# A nanobody against the sheet face of a Paenibacillus ABM domain

A lysine stood out on this face of the target, an ABM domain-containing protein from Paenibacillus, sitting between hydrophobic strands and an acidic loop. All structures and binding outcomes here were computed rather than measured.

Target sequence: MFVKMYIYHVNLTRIAEYEKIMERADKLYKRYVNYELFYMESEEDPGKFIEVQTYASEELYEIGHKLINKDPEFMDLYQSFEAVLAPHNKEIHEETLRDH

Starting nanobody: DVQLVESGGGLVQAGGSLRLSCAASGFTFGAFAMYWGRQAPGKGREWVSGINLRTGRTAYASSVKGRFTISRDNAKNTLYLQMNNLKPEDTALYYCVKLVIYDGGGGFGVDAYLYWGQGTQVTVSS

Predicted complex (target, then binder):
Amino acid sequence: MFVKMYIYHVNLTRIAEYEKIMERADKLYKRYVNYELFYMESEEDPGKFIEVQTYASEELYEIGHKLINKDPEFMDLYQSFEAVLAPHNKEIHEETLRDH
Amino acid sequence: DVQLVESGGGLVQAGGSLRLSCAASGFTFGAFAMYWGRQAPGKGREWVSGINLRTGRTAYASSVKGRFTISRDNAKNTLYLQMNNLKPEDTALYYCVKLVIYDGGGGFGVDAYLYWGQGTQVTVSS
Repeated sequence: MFVKMYIYHVNLTRIAEYEKIMERADKLYKRYVNYELFYMESEEDPGKFIEVQTYASEELYEIGHKLINKDPEFMDLYQSFEAVLAPHNKEIHEETLRDH
Repeated sequence: DVQLVESGGGLVQAGGSLRLSCAASGFTFGAFAMYWGRQAPGKGREWVSGINLRTGRTAYASSVKGRFTISRDNAKNTLYLQMNNLKPEDTALYYCVKLVIYDGGGGFGVDAYLYWGQGTQVTVSS
């Protein structure tokens, strides 16, 4: 099992747009790879989101992402995602969760 | 503290069915998802199925899709795996996994934990 976690801040005025982007992204990813997507907004830090993607294996994640990266819709979605990030904090923190 | 105890494994003929249970103990905020994994003799661990505890969405590895069904009973804090049309290649130690996420607010800080059960053996004879 292979789990990717992303932490970032969304522009508070564009959260509805962010949610539509995530819905489109989930639909795109599921065309190429079996995975689960969940995200939640922090109750204590408005606009902070925690995104979790779960894959059967690291190999399937890598294969799936190679195919996704070639899909023209992914480029458009990623640009849209970056555009809705908080204007003063566009960093995306990434972690990989493994049982060690 | 979270503990996971699997049960329902055993020996079954090919084409048969088994239902696995995973009893989760311990209360947690931030319960996010639960999974079934397996490890066949001489092979690494692999993911079999998952369920998102917030949305109820399910997912399956391609090798089990259409034959296995993941479900849960929130009142009993128990995860299930219904396995139908079993094949010898399904022989493995099956274990459940729980993902818990705590968000303390502020910055990028979160705490995420994976909890693993000890597993229950499934053996499918030809």

Numbering is sequential along each chain, not by an antibody scheme. The nanobody's CDR3 lay across the target's strands, hydrogen-bonding to that lysine, Lys48, through glycine backbones. All substitutions were in the nanobody, each variant being built on and compared with the best design so far.

## Around the target's Lys48

The first variant combined p.Ile101Asp and p.Gly109Gln in CDR3. Ile101 had packed against target Ile50, and the Gly109 backbone had bonded to target Lys48. Predicted target engagement was greatly reduced, and no reliable pose emerged. A charge against a hydrophobic strand, or crowding at the glycine, may have been responsible.

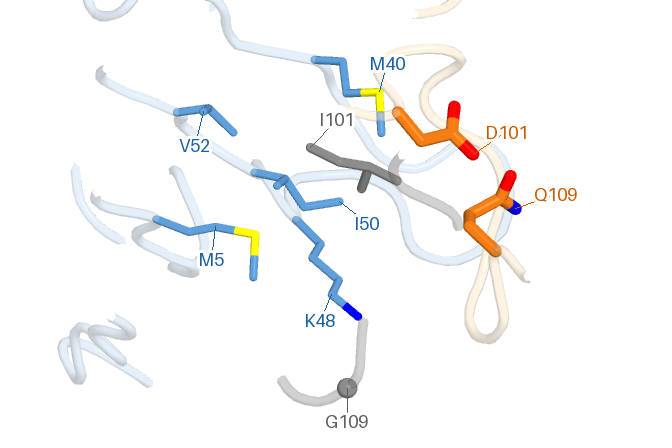
p.Ile101Asp and p.Gly109Gln on the earlier pose near target Lys48 and Ile50, with old side chains gray, new ones orange and target residues blue. Only one of the repeated predictions is pictured each time, with dashes for its possible hydrogen bonds; the description keeps to bonds found in a majority of the models.

Next came p.Gly107Gln and p.Phe108Lys. Gly107 had bonded to target His9 and Lys48, while Phe108 had covered target Ile7, His9, Glu91 and His93. Against the best design so far, predicted affinity stayed about at baseline. Lys108 found no stable partner, but Gln107 bonded to the target's Glu91 backbone, perhaps compensating. Neither was kept.

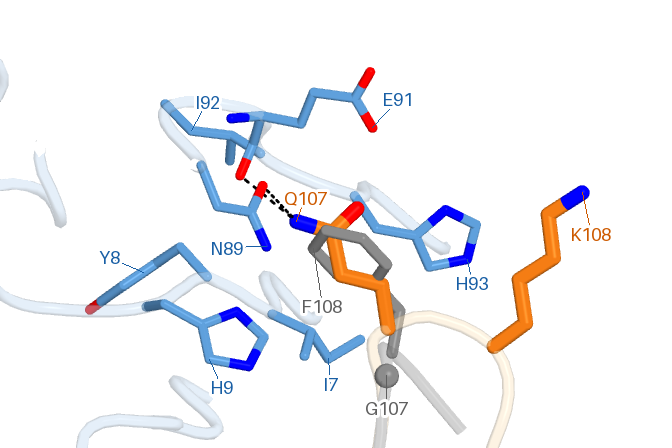
p.Gly107Gln and p.Phe108Lys near target Ile7, His9, Glu91 and His93.

The pair p.Thr58Asp and p.Gly105Arg changed a CDR2 threonine grazing target Glu36 and a glycine bonded to target Lys48. It left predicted affinity much as it was and was not kept. Arg105 formed a salt bridge with target Glu44, but Gly105 and Gly107 no longer bonded to the lysine, suggesting an even trade despite a new bond from Gly104.

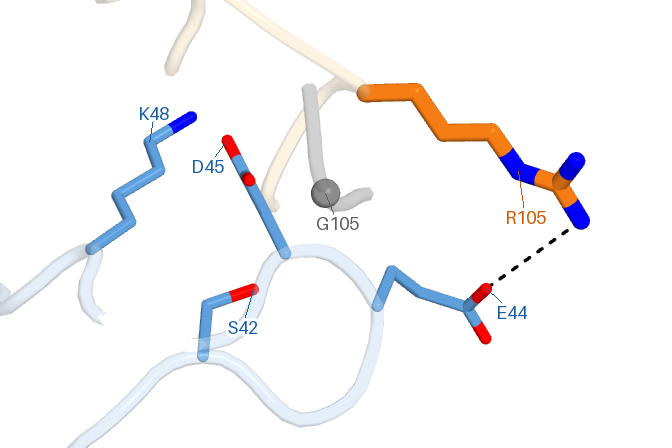
p.Gly105Arg beside target Glu44, Asp45 and Lys48.

## The CDR1 and CDR2 side and the acidic loop

In CDR1, p.Tyr35Arg replaced a ring contacting target Met1 and Thr54, alongside p.Gly50Ala, whose glycine had brushed target Glu36. This variant was dropped, with far worse predicted binding. No dependable pose was found; enclosing a long, charged side chain may have been costly.

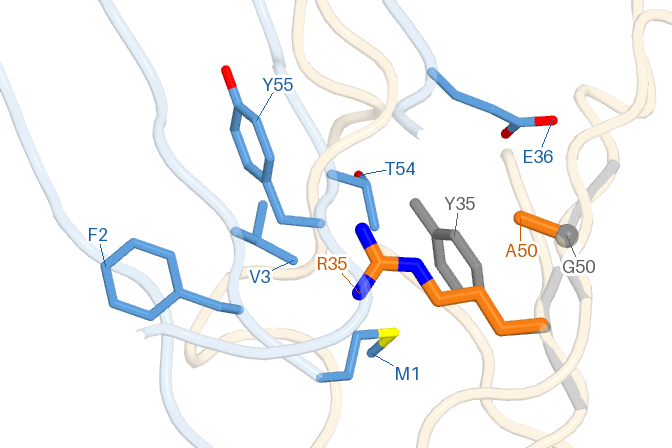
p.Tyr35Arg and p.Gly50Ala on the earlier pose near target Met1, Glu36 and Thr54.

Before p.Gly106Arg and p.Tyr113Phe, Gly106 had only skimmed target Asp45 and Lys48, and Tyr113 had made no lasting contact. Once they were made, the predicted interaction was strengthened, and both were carried forward. Arg106 lay against target Asp45 and bonded to the target's Glu44 backbone, while Phe113 grazed target Leu97. A positive side chain plausibly suited the acidic loop, though nanobody Arg57 also gained a salt bridge to target Glu36.

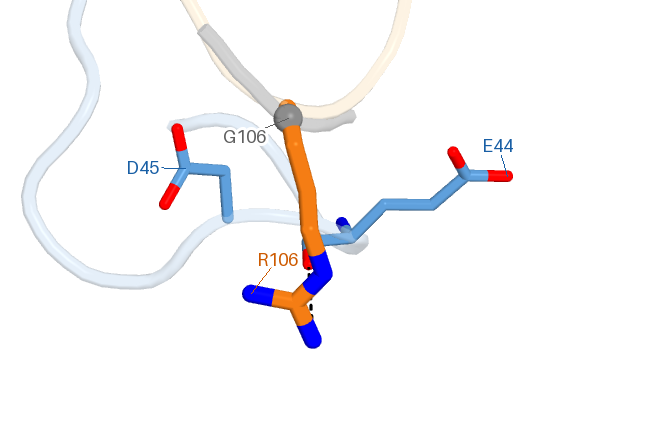
p.Gly106Arg beside target Glu44 and Asp45.

One variant joined p.Phe29Ser, p.Phe32Leu, p.Thr55Asn and p.Phe108Val. Phe29 and Thr55 had lacked steady contacts, Phe32 had rested on target Phe38, Val52 and Thr54, and Phe108 had covered the target's Ile7 patch. Predicted engagement improved greatly, and all four were kept. Leu32 met target Phe38, Met40 and Val52, Val108 retained target Ile7 and His93, and nanobody Asn52 gained a hydrogen bond to target Glu36. Leucine may have seated the neighbouring CDR2 better, but no substitution was isolated.

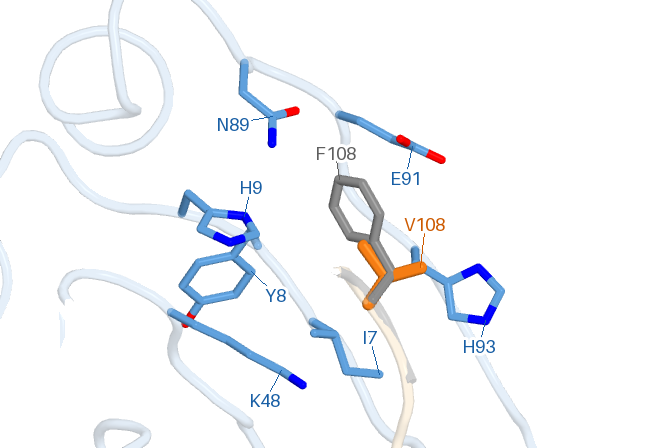
p.Phe108Val near target Ile7, His9 and His93.

Then came p.Leu32Phe, p.Tyr35Phe, p.Arg106Lys and p.Gly107Tyr. The old residues had contacted, respectively, the target's Phe38 patch, Met1, Asp45, and both Asp45 and Lys48. Relative to the best design so far, predicted affinity fell sharply. Phe32 kept the same partners, but the pose shifted, Lys106 made no steady contact, and nanobody Asn52 lost its bond to target Glu36. The lost polar contacts probably contributed.

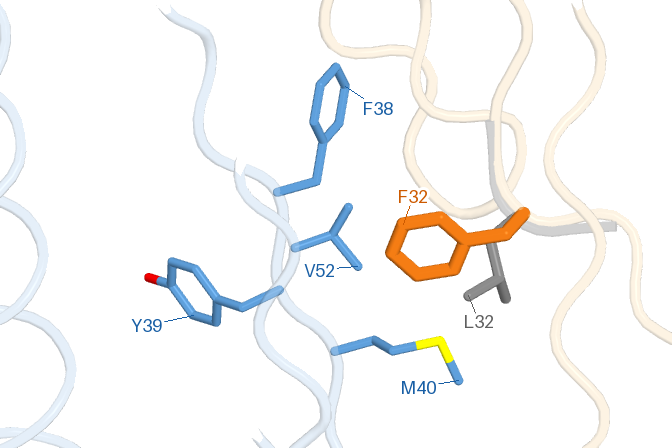
p.Leu32Phe near target Phe38, Met40 and Val52, with the old binder laid onto the new pose.

In CDR3, p.Leu99Thr and p.Gly109Trp replaced a leucine on target Val3 and a glycine bonded to target Lys48. They greatly weakened predicted affinity and left no trustworthy pose. Both variants enlarging Gly109 ended this way, suggesting little room there, although each carried another substitution.

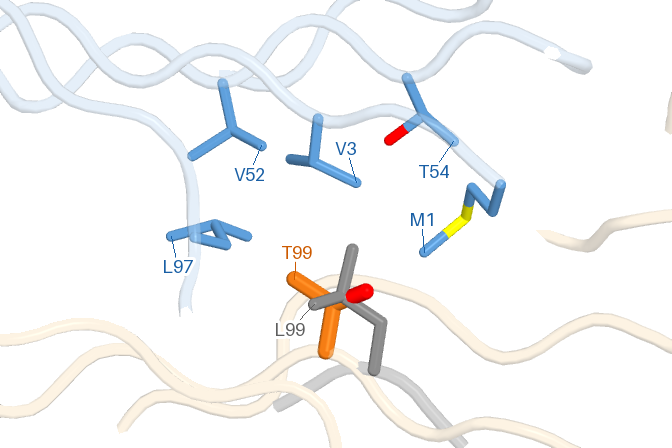
p.Leu99Thr near target Met1, Val3 and Val52.

With p.Leu32Ala and p.Asn55Asp, the residues replaced were the leucine on the target's Phe38 patch and an asparagine grazing target Glu36. The variant was set aside, predicted to bind far worse. Ala32 reached only target Met40, Asp55 had no stable contact, and the pose moved. Alanine probably underfilled the patch, and aspartate may have been repelled by the glutamate.

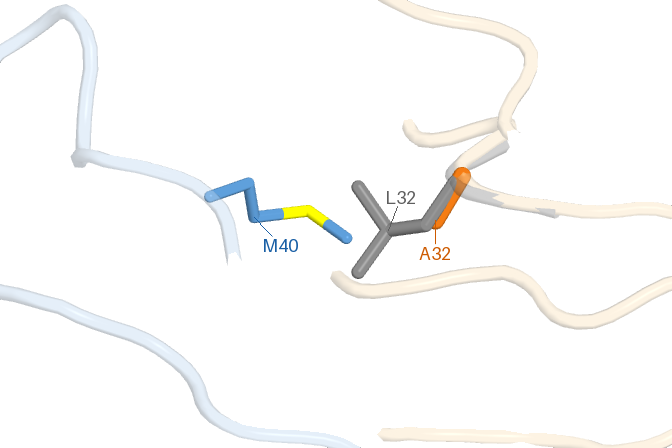
p.Leu32Ala beside target Met40, with the old binder laid onto the new pose.

## The target's Ile7 patch and nearby strands

Tyr35 had packed on target Met1, and Val108 on target Ile7 and His93, before p.Tyr35Ser and p.Val108Phe. With these in place, the predicted interaction grew stronger, and both were carried forward. Ser35 only brushed target Met1, which nanobody Leu99 now contacted, and Phe108 recovered target His9 and Glu91. The ring's broader coverage may have helped, implying that the earlier gain came from valine's companions.

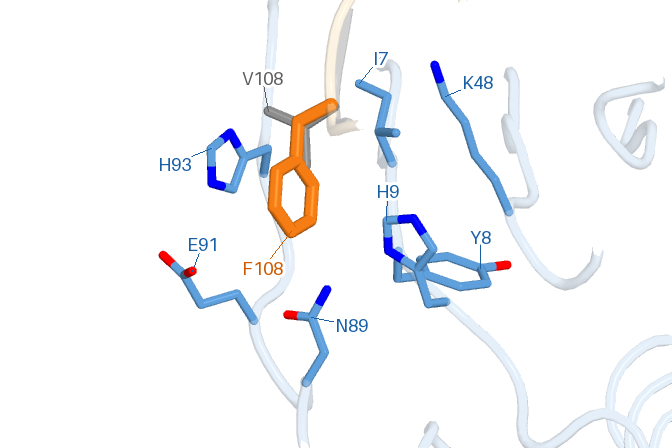
p.Val108Phe near target Ile7, His9, Glu91 and His93.

The substitutions p.Arg54Pro and p.Gly107Met altered a CDR2 residue on target Phe38 and the glycine bonded to target Asp45 and Lys48. Predicted engagement was much reduced. Pro54 kept its partner, but Met107 made only glancing contacts, and nanobody Gly105 lost its bond to target Lys48. The loop tip may have needed glycine's flexibility in this arrangement.

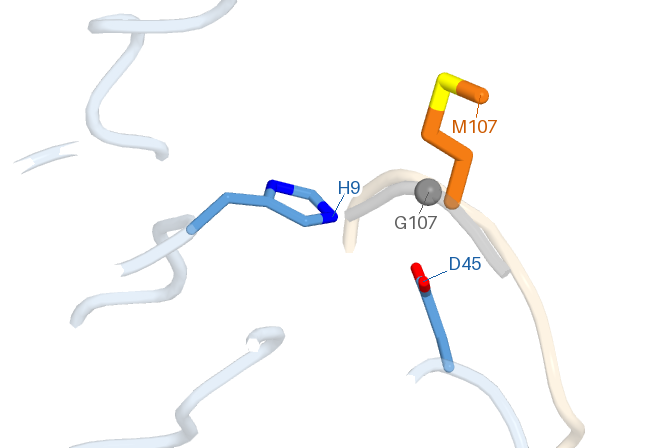
p.Gly107Met near target His9 and Asp45.

Another variant combined p.Leu32Tyr, p.Arg106Ser, p.Phe108Ser and p.Val110Phe. The first three positions had held the target's Phe38 patch, acidic loop and Ile7 patch; Val110 had packed on target Ile7 and Ile50. Predicted affinity dropped far below baseline, without a credible pose. The serines presumably gave up contacts while the rings added crowding.

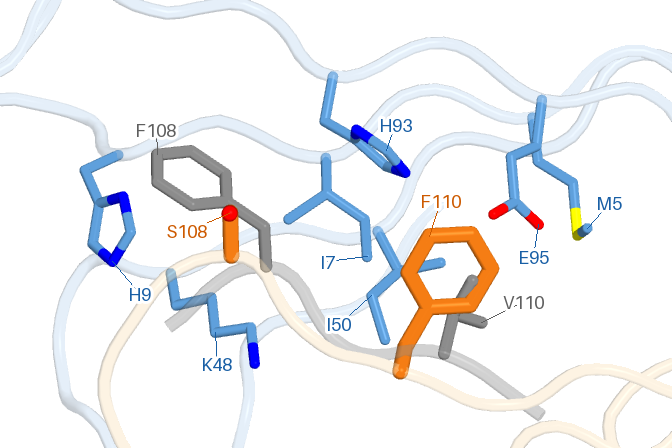
p.Val110Phe and p.Phe108Ser near target Ile7, His9, Ile50 and His93.

The set p.Leu32Thr, p.Phe108Tyr, p.Ala112Val and p.Leu114Ala replaced residues packing, respectively, around target Phe38, Ile7, Met5 and Leu97. It weakened predicted affinity severely. Tyr108 bonded to target Asn89 and Val112 added target Leu97, but Thr32 and Ala114 hardly reached the target, and the pose shifted. Shortening both leucines likely outweighed the additions.

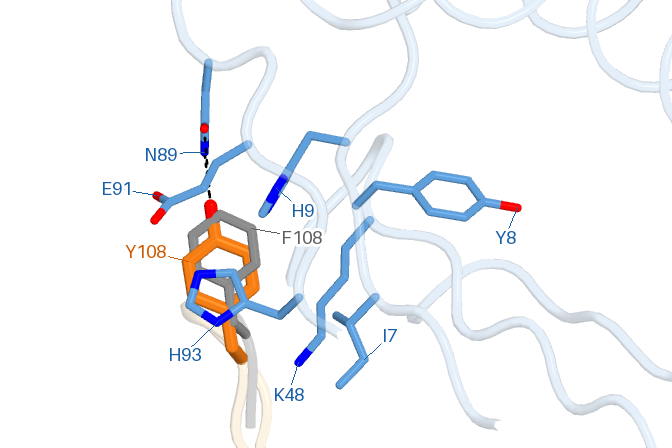
p.Phe108Tyr near target Ile7, His9, Asn89 and His93.

Next, p.Gly107Ser and p.Phe108Lys replaced the glycine bonded to target Asp45 and Lys48 and the ring on the target's Ile7 patch. The variant was dropped for worse predicted binding. Ser107 had no steady contact, and Lys108 merely grazed target Lys48. Lysine had been tolerated beside Gln107 in an earlier background, perhaps because glutamine supplied a contact that serine did not.

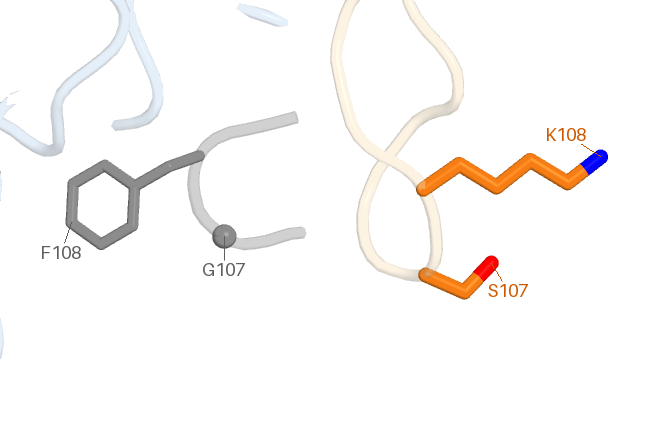
p.Phe108Lys and p.Gly107Ser, with the old binder laid onto the new pose and no target residue close enough to draw.

Before p.Asp103Gly, p.Phe108Leu, p.Ala112Tyr and p.Phe113Trp, Asp103 had bonded to target Ser42 and formed a salt bridge with target Lys48. The others had touched the target's Ile7 patch, Met5 and, faintly, Leu97. After the substitutions, the predicted interaction was badly undermined. Leu108 and Tyr112 still packed and Trp113 had no steady partner, while Gly103 lacked both polar links, plausibly the main cost.

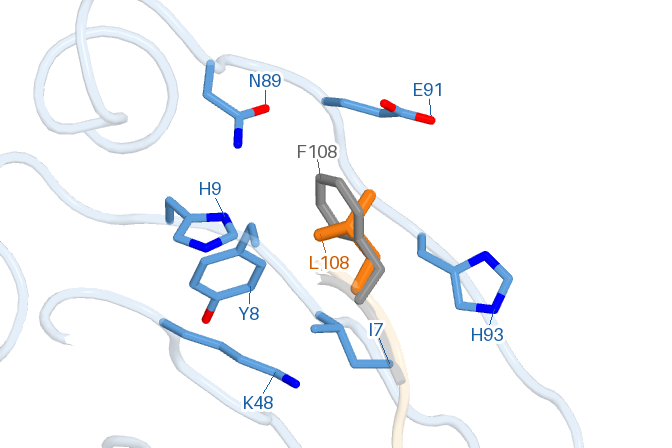
p.Phe108Leu near target Ile7, Glu91 and His93.

## The target's terminal segments

The pair p.Leu99Pro and p.Gly107Met replaced the leucine on target Met1 and Val3 and the glycine bonded to target Asp45 and Lys48. Predicted engagement was greatly reduced, and no convincing pose remained. Proline may have distorted the base of CDR3, although Met107 had already accompanied a large loss.

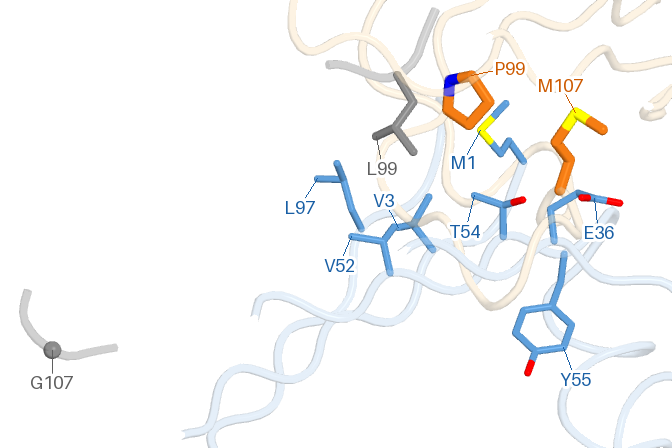
p.Gly107Met and p.Leu99Pro on the earlier pose near target Met1, Val3 and Leu97.

Among p.Met34Phe, p.Val97Met, p.Leu99Phe and p.Phe113Leu, only the old Leu99 had packed firmly, on target Met1 and Val3. Against the best design so far, predicted affinity was far lower. Phe99 met target Val3 and Val52, the other three made no stable contact, and CDR2 lost packing on target Glu36. These contacts did not clearly explain so large a loss.

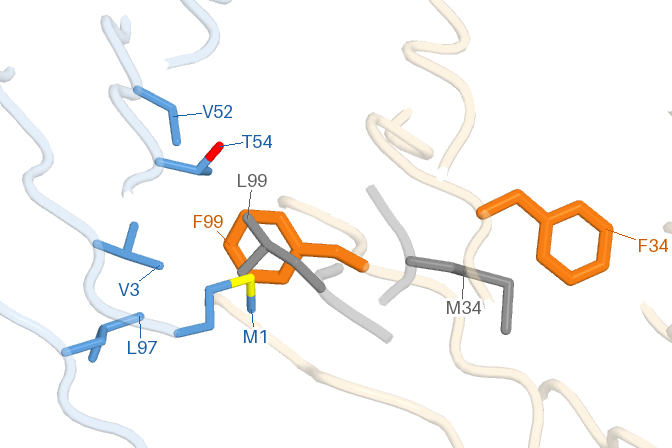
p.Leu99Phe and p.Met34Phe near target Met1, Val3 and Val52.

The substitutions p.Asp103Lys and p.Leu114Phe changed the aspartate paired with target Lys48 and the leucine on target Leu97, Arg98 and Asp99. They greatly weakened predicted affinity. Phe114 added target Met1 and Val3, while Lys103 turned to target Glu44, and nanobody Gly105 lost its bond to target Lys48. Reversing the charge beside that lysine probably unsettled the loop.

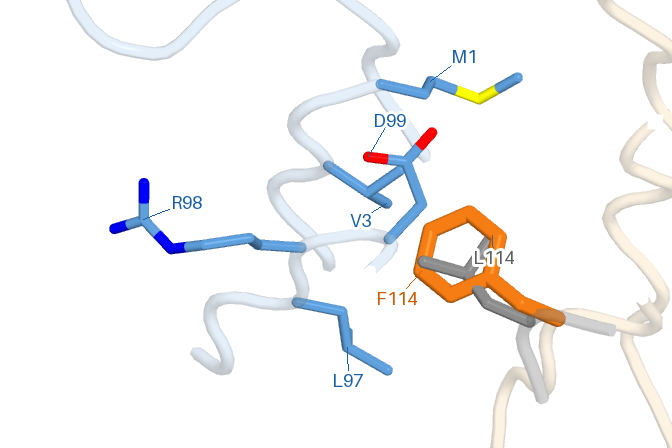
p.Leu114Phe near target Met1, Val3, Leu97, Arg98 and Asp99.

## The whole interface

The best design overall carried p.Phe29Ser, p.Phe32Leu, p.Tyr35Ser, p.Thr55Asn, p.Gly106Arg and p.Tyr113Phe, with Phe108 restored. It was predicted to bind far better than the starting nanobody, through a confidently modelled interface.

Final nanobody: DVQLVESGGGLVQAGGSLRLSCAASGFTSGALAMSWGRQAPGKGREWVSGINLRNGRTAYASSVKGRFTISRDNAKNTLYLQMNNLKPEDTALYYCVKLVIYDGGRGFGVDAFLYWGQGTQVTVSS

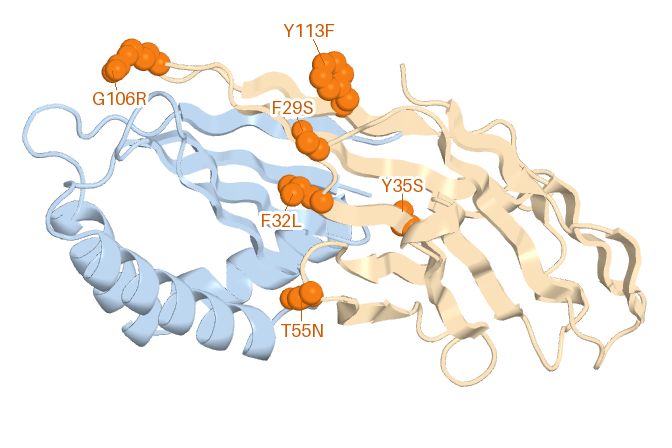
The final complex, with the target pale blue, the nanobody pale orange and side chains differing from the start as orange spheres.

The predictions favored surrounding target Lys48 with nanobody Asp103 and the backbones of Gly105, Gly107 and Gly109, with Arg106 reaching the acidic loop. On the hydrophobic strands, they favored nanobody Leu32 on the target's Phe38 patch, Phe108 and Val110 around target Ile7, Leu99 on target Met1 and Val3, and Leu114 by target Leu97. Target Glu36 suited polar partners, nanobody Asn52 and Arg57.

They disfavored removing or reversing the nanobody's charge at 103, enlarging Gly109, shrinking or enlarging Leu32, replacing Leu99, and placing charges at 35 or 101. Replacing Gly107 was at best neutral. Because substitutions always came in groups, each of these preferences remained an inference.